The target was a tail terminator protein, possibly a single domain of it, and the binder was a helical minibinder of 71 residues.

Target sequence: MNLTTTEIFKLVWDRIRDSLLGQAVPTMYADHYPNNPSGEFIVVGSLSNVIGDSQVATVNVNIYVPDTTPTINKEEQRYPDRNRLNKLSRIAFDSLGHYPIDERWFFDVSDETLISEEGISYSFSNIKVKLKKY

Starting binder sequence: SAEETARRILRPGRKAIRKLERNPNPTIAEAKKVMKFFYKMARKIVNYEIRKQYGKLYARALKILRKAEAQ

The predicted pose of the binder on its target:
């Protein structure tokens, strides 16, 4: 039986909330973050839900961490906090990678990418979570 | 070491799947029991790499279940 985009979103959302990832970063937003966010947060958004002989769905889990702002040559610079992002990405792998949902379905992590966020002094780990059948 | 810990955690699962695979006539109930064990282990295990191995064990048991159901 195929799952809807909203059902898949909720499964990912509930797993994050109940996992070590949600304990590490408890502030979570659906689809987009609010104006002027503060602290660390997670944004969960649907990317695709392809229904064929075997359904494949992808959900974006974006883990946002404020940039570091060291002073270099008397100017503040903006750099990703790579140590923190790496730690949180490892927790995300442990929380979402090859995780069984029920006897038919599991989540896996297919991609991890570090991205600088335009418009705010943040960078994020983009974790692509795939819904797969056994 | 991390490798020794992983082997210790995986040993019961590997023993269970080998016993199931060595059985020439596994029942549906036997296969489901082994699958339930792997499912429970996969939900309990924090480490991704070890959990992935239990996921592979689950898939192996599922193949046996499908054969038993086709009889």

The site ran from the target's helical F93 and D94 through the loop G97 to E103, and included D108 and Y134. Binder helices 2 and 3 lay against it. All structures and binding changes here were computed, not observed. Each trial altered the reference, meaning the best design so far.

## Trial 1: position 51

Changing R to K at position 51 probably left the binder holding the target far less tightly. In helix 3, R51 had hydrogen-bonded to the target backbone at D94, G97 and H98 and packed against H98 and Y99. With lysine, no reliable bound arrangement emerged. Charge alone was evidently insufficient, perhaps because lysine lacks arginine's broad array of hydrogen-bond donors.

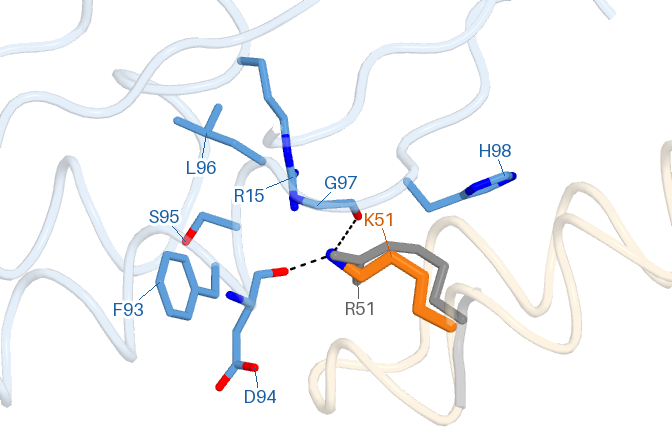
R to K at position 51 near target D94, G97 and H98, with the old side chain gray, the new orange and target residues blue. Only one of the repeated predictions is pictured each time, with dashes for its possible hydrogen bonds; the description keeps to bonds found in a majority of the models.

## Trial 2: position 42

The variant with A to M at position 42 was predicted to bind more strongly than the reference. Both side chains rested on target P100 from helix 2, but the longer methionine may have covered the nonpolar ring more fully. The change was carried forward.

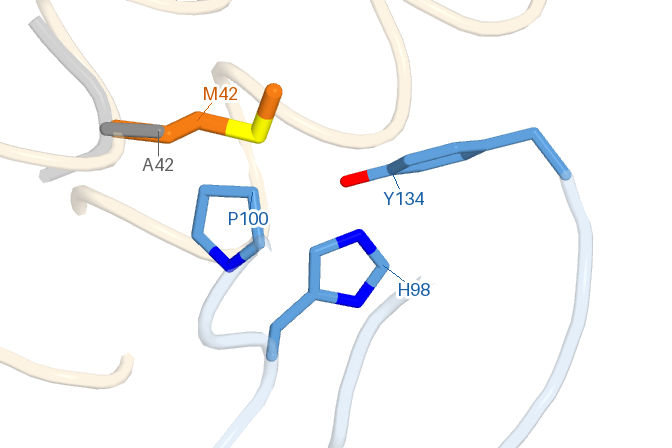
A to M at position 42, with target H98, P100 and Y134.

## Trial 3: position 39

On its own, Y to R at position 39 appeared to favor binding in the prediction. This helix 2 residue still touched target P100 and E103 but lost D102 and a hydrogen bond to the I101 backbone. Binder M35 gained contact with E103, while R43 and R51 gave up backbone bonds to target P100 and H98, respectively. Positive charge may have suited the acidic loop, although no salt bridge appeared. The change was kept.

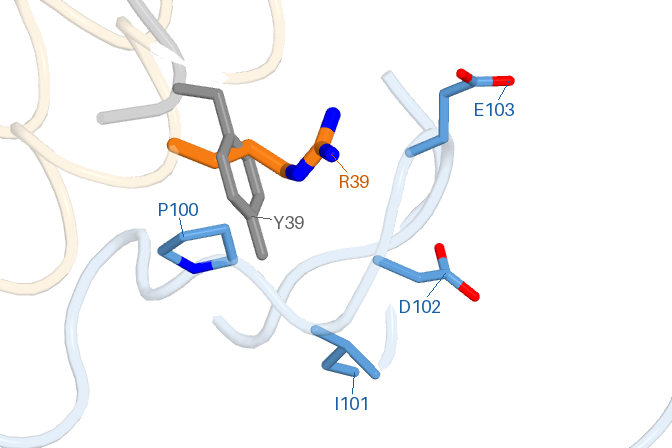
Y to R at position 39, with target P100 to E103.

## Trial 4: position 39

With R to K at position 39, predicted binding went down. Lysine packed against target P100 and D102 instead of P100 and E103, and binder M35 also left E103. Arginine's advantage therefore seemed to involve shape or reach as well as charge. R39 stayed.

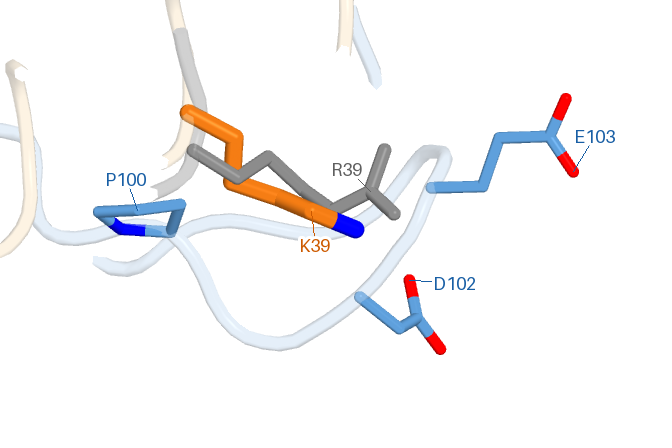
R to K at position 39, with target P100, D102 and E103.

## Trial 5: positions 43 and 51

Together, R to E at position 43 and R to T at position 51 were expected to loosen binding greatly. In helix 2, R43 had lain against target Y99 and P100 and bonded to the I101 backbone. With it and R51 replaced, the binder found no dependable placement. Losing R51 might have sufficed, given trial 1, but the effects were not separated.

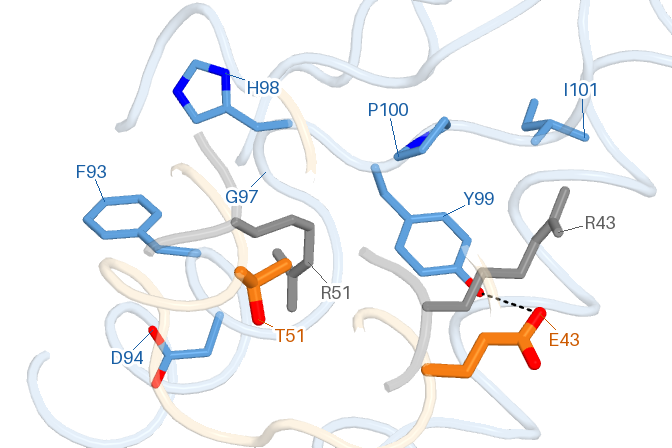
R to E at position 43 and R to T at position 51, with target D94 and G97 to I101.

## Trial 6: position 58

The variant with Y to E at position 58 was predicted to bind much less strongly than the reference. From helix 3, Y58 had packed against target E103 and Y134 and hydrogen-bonded to the E103 backbone. Glutamate made no lasting contact, the binder shifted, and its M35 and R43 lost contacts too. Removing the ring and placing an acid near target E103 plausibly both contributed.

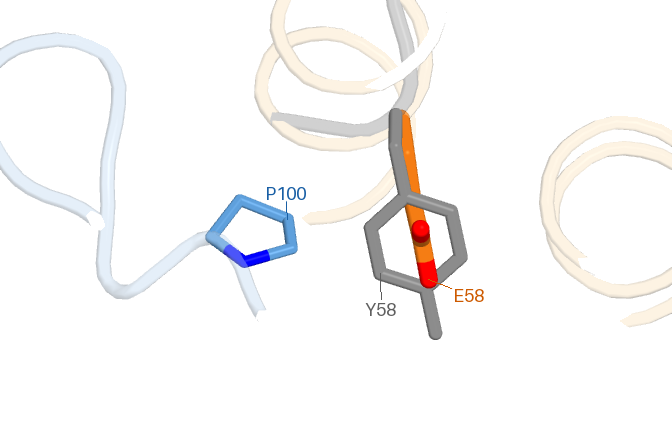
Y to E at position 58, with target P100 and the old binder laid onto the new pose.

## Trial 7: positions 39 and 58

Taken together, R to Y at position 39 and Y to F at position 58 appeared to disfavor computed binding. Y39 regained its bond to the target's I101 backbone. F58 still packed against target E103 and Y134 but had no hydroxyl to bond with. Reversing trial 3 could alone explain the decline, so the hydroxyl's value remained uncertain.

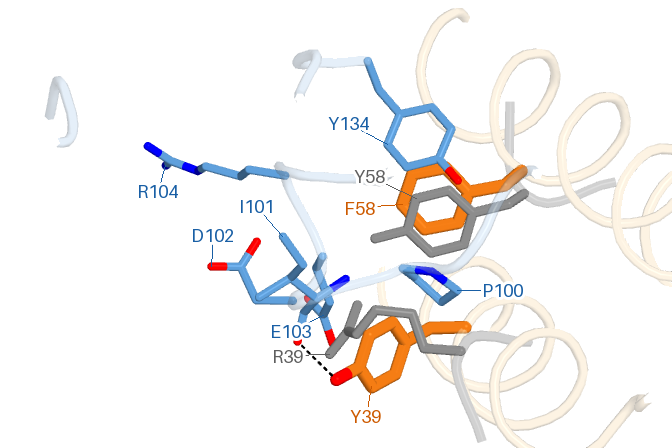
R to Y at position 39 and Y to F at position 58, with target P100 to R104 and Y134.

## Trial 8: positions 43 and 51

With R to L at position 43 and R to H at position 51, predicted binding fell sharply. L43 kept the packing on target Y99 and P100 but lost the I101 bond. H51 retained only the G97 backbone bond and H98 packing, suggesting that histidine could not span arginine's site. New bonds from binder R39 to the target backbone at I101 and D102 did not compensate.

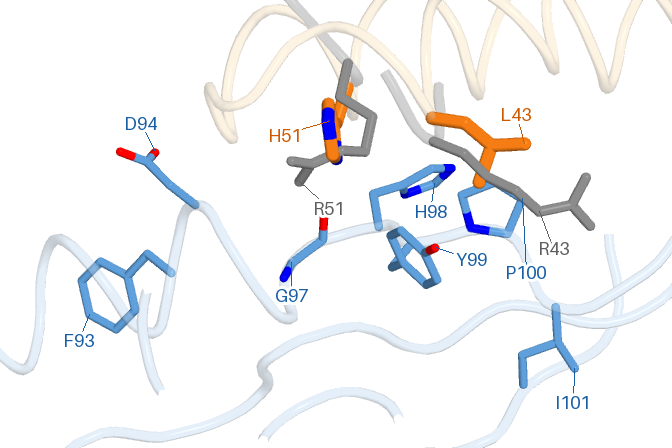
R to L at position 43 and R to H at position 51, with target D94 and G97 to I101.

## Trial 9: positions 43 and 48

Changing R to I at position 43 and Y to H at position 48 probably left binding about as tight as before. I43 only grazed target Y99 and P100, but binder R39 took over the bond to the I101 backbone. In helix 3, H48 still packed against target F93, D94 and G97, lost H98, and traded a hydrogen bond to D108 for one to D94. These substitute bonds may have offset the losses. Neither change was kept.

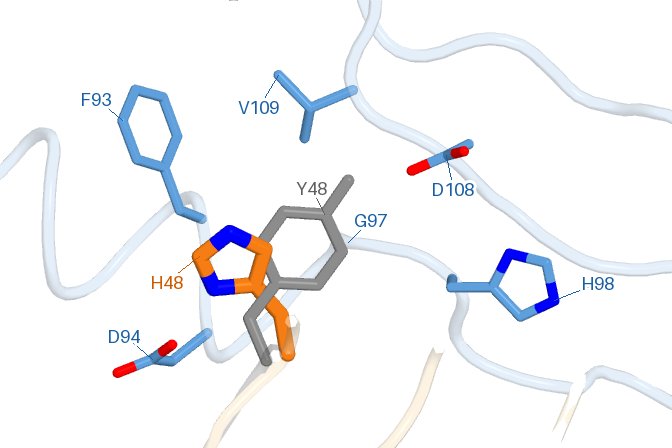
Y to H at position 48, with target F93, D94, G97, H98 and D108.

## Trial 10: positions 46 and 58

The variant with V to T at position 46 and Y to K at position 58 was predicted to bind far more weakly than the reference. Loop residue 46 brushed target L20 and D94 in either form. K58 still touched target E103 and Y134, with its backbone bond moved from E103 to D102, and binder R39 left E103. The missing aromatic ring was the likelier cause, though it was not isolated.

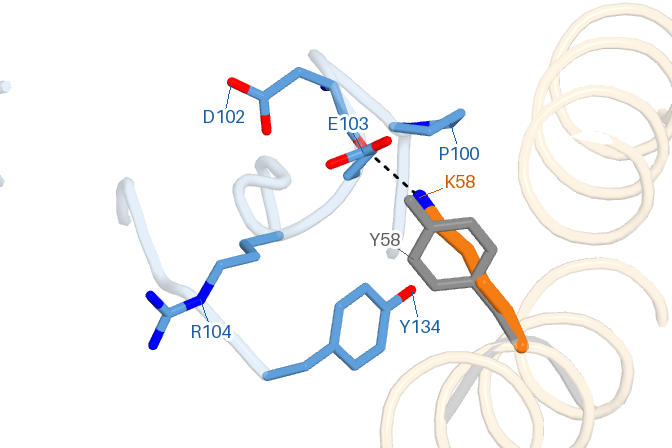
Y to K at position 58, with target D102, E103 and Y134.

## Trial 11: positions 16 and 47

As a pair, A to L at position 16 and N to E at position 47 appeared neutral for predicted binding. Position 16, in helix 1, had no persistent target contact, and loop position 47 only skimmed target D94, before and after. Both were probably too peripheral to matter, and the reference stood.

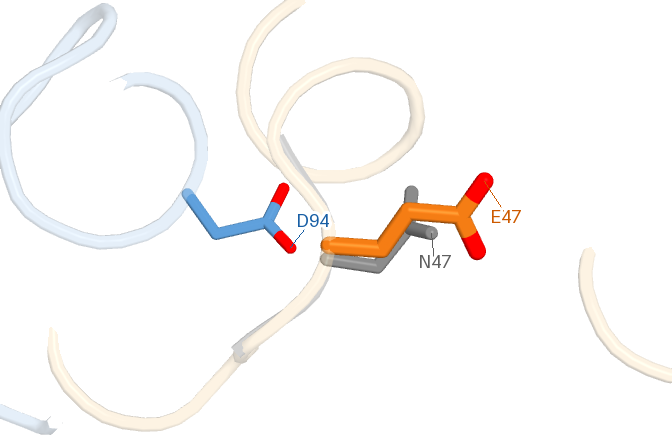
N to E at position 47, with target D94.

## Trial 12: positions 35 and 62

With M to L at position 35 and L to F at position 62, predicted binding went up. In helix 3, F62 added target E103 to leucine's contacts with R104 and Y134. In helix 2, L35 largely withdrew from E103, which binder K32 now touched. Binder R51 recovered its bond to the target's H98 backbone. The broader ring may have filled the patch better, but credit belonged to the pair, and both were carried forward.

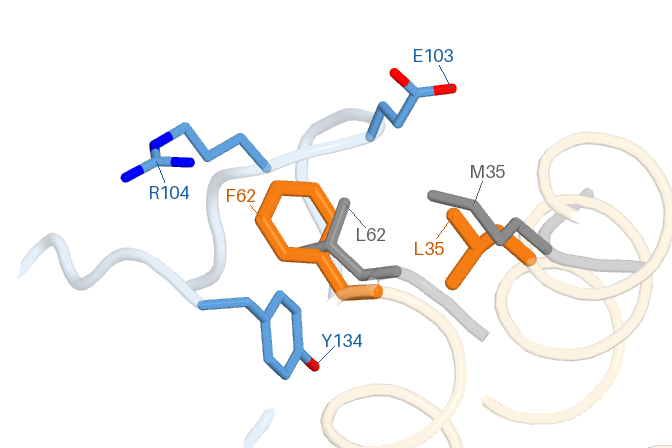
M to L at position 35 and L to F at position 62, with target E103, R104 and Y134.

## Trial 13: positions 46 and 62

Changing V to K at position 46 and F to R at position 62 was expected to leave the binder much less tightly bound. Like valine, K46 hardly met the target. R62 formed a salt bridge with target E103 but sat near the positive R104 and gave up phenylalanine's packing. Binder K32 and R39 lost contact with target E103 and P100, respectively. Lost packing and repulsion may have outweighed the bridge.

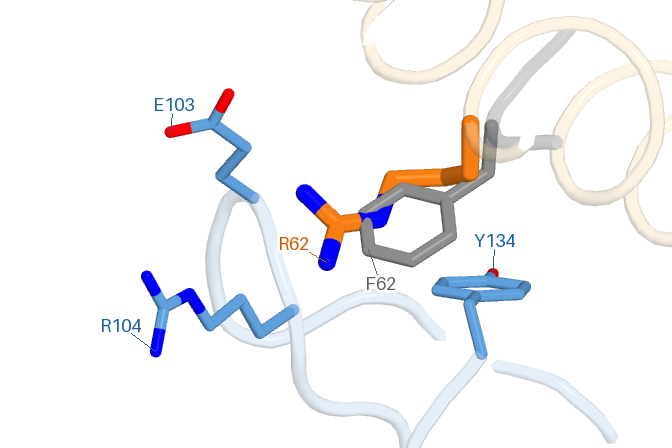
F to R at position 62, with target E103, R104 and Y134.

## Trial 14: position 32

The variant with K to R at position 32 was predicted to bind about as strongly as the reference. From helix 2, arginine kept the contact with target E103 and added a salt bridge, possibly worth little at a solvent-exposed edge. K32 was retained.

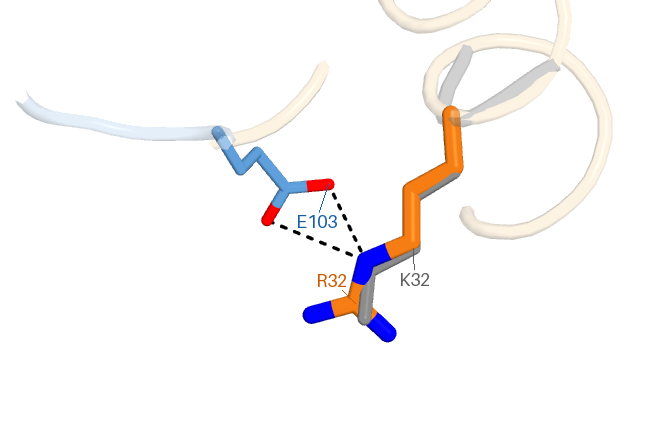
K to R at position 32, with target E103.

## Trial 15: positions 42 and 62

Combined, M to Q at position 42 and F to L at position 62 appeared to disfavor computed binding heavily. Q42 stayed on target P100 and added a hydrogen bond to Y134, whereas L62 scarcely reached E103 and Y134. Binder K32, R39 and R43 also lost packing contacts. Reduced nonpolar coverage at either position could have been responsible.

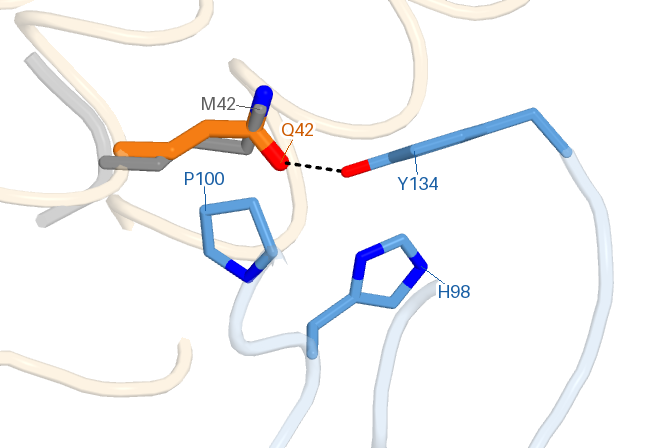
M to Q at position 42, with target H98, P100 and Y134.

## Trial 16: position 55

With G to M at position 55, predicted binding went down. In helix 3, glycine had only just met target H98 and Y134. Methionine packed against both and F106, but binder Y48 lost its hydrogen bond to target D108. The added bulk may have disturbed the helix's seating, and G55 was retained.

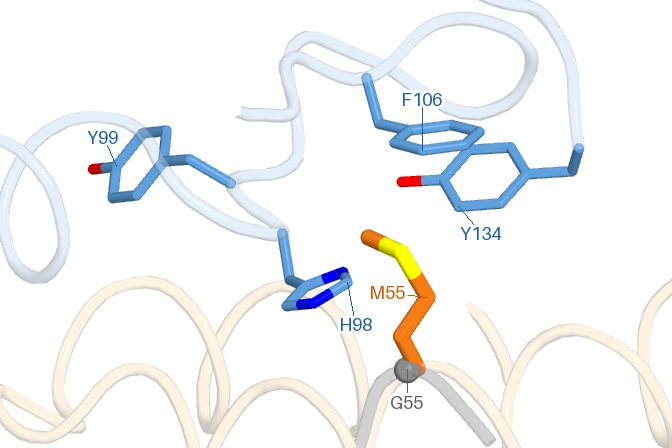
G to M at position 55, with target H98, F106 and Y134.

## The final design and what the target favored

The best design came from trial 12 and carried L35, R39, M42 and F62. It was predicted to bind far better than the start, with a confidently modelled interface.

Final binder sequence: SAEETARRILRPGRKAIRKLERNPNPTIAEAKKVLKFFRKMMRKIVNYEIRKQYGKLYARAFKILRKAEAQ

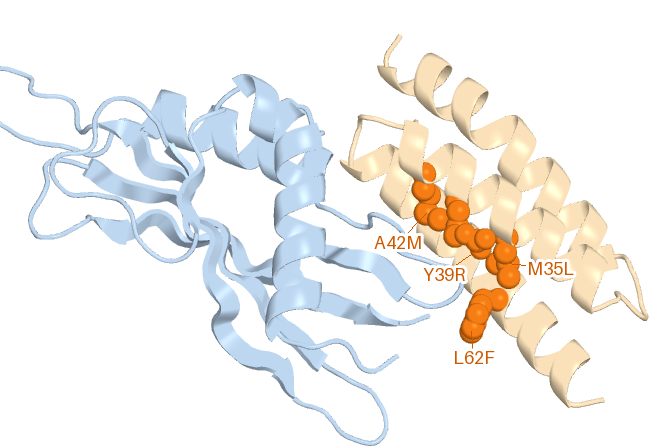
The final complex, with the target pale blue, the binder pale orange and side chains that differ from the start as orange spheres.

The predictions favored arginine at binder position 51, bonding to the target backbone at D94, G97 and H98. They also favored methionine at 42 over target P100, arginine at 39 beside the acidic D102 and E103, and aromatic rings at 58 and 62 against E103 and Y134. Binder R43 and Y48 extended the interface, although isoleucine and histidine were jointly tolerated there.

The predictions argued against lysine at 39 or 51 and bulk at 55, and every variant with a charged residue at 58 or 62 fared much worse. An added salt bridge or hydrogen bond was no guarantee of a predicted gain.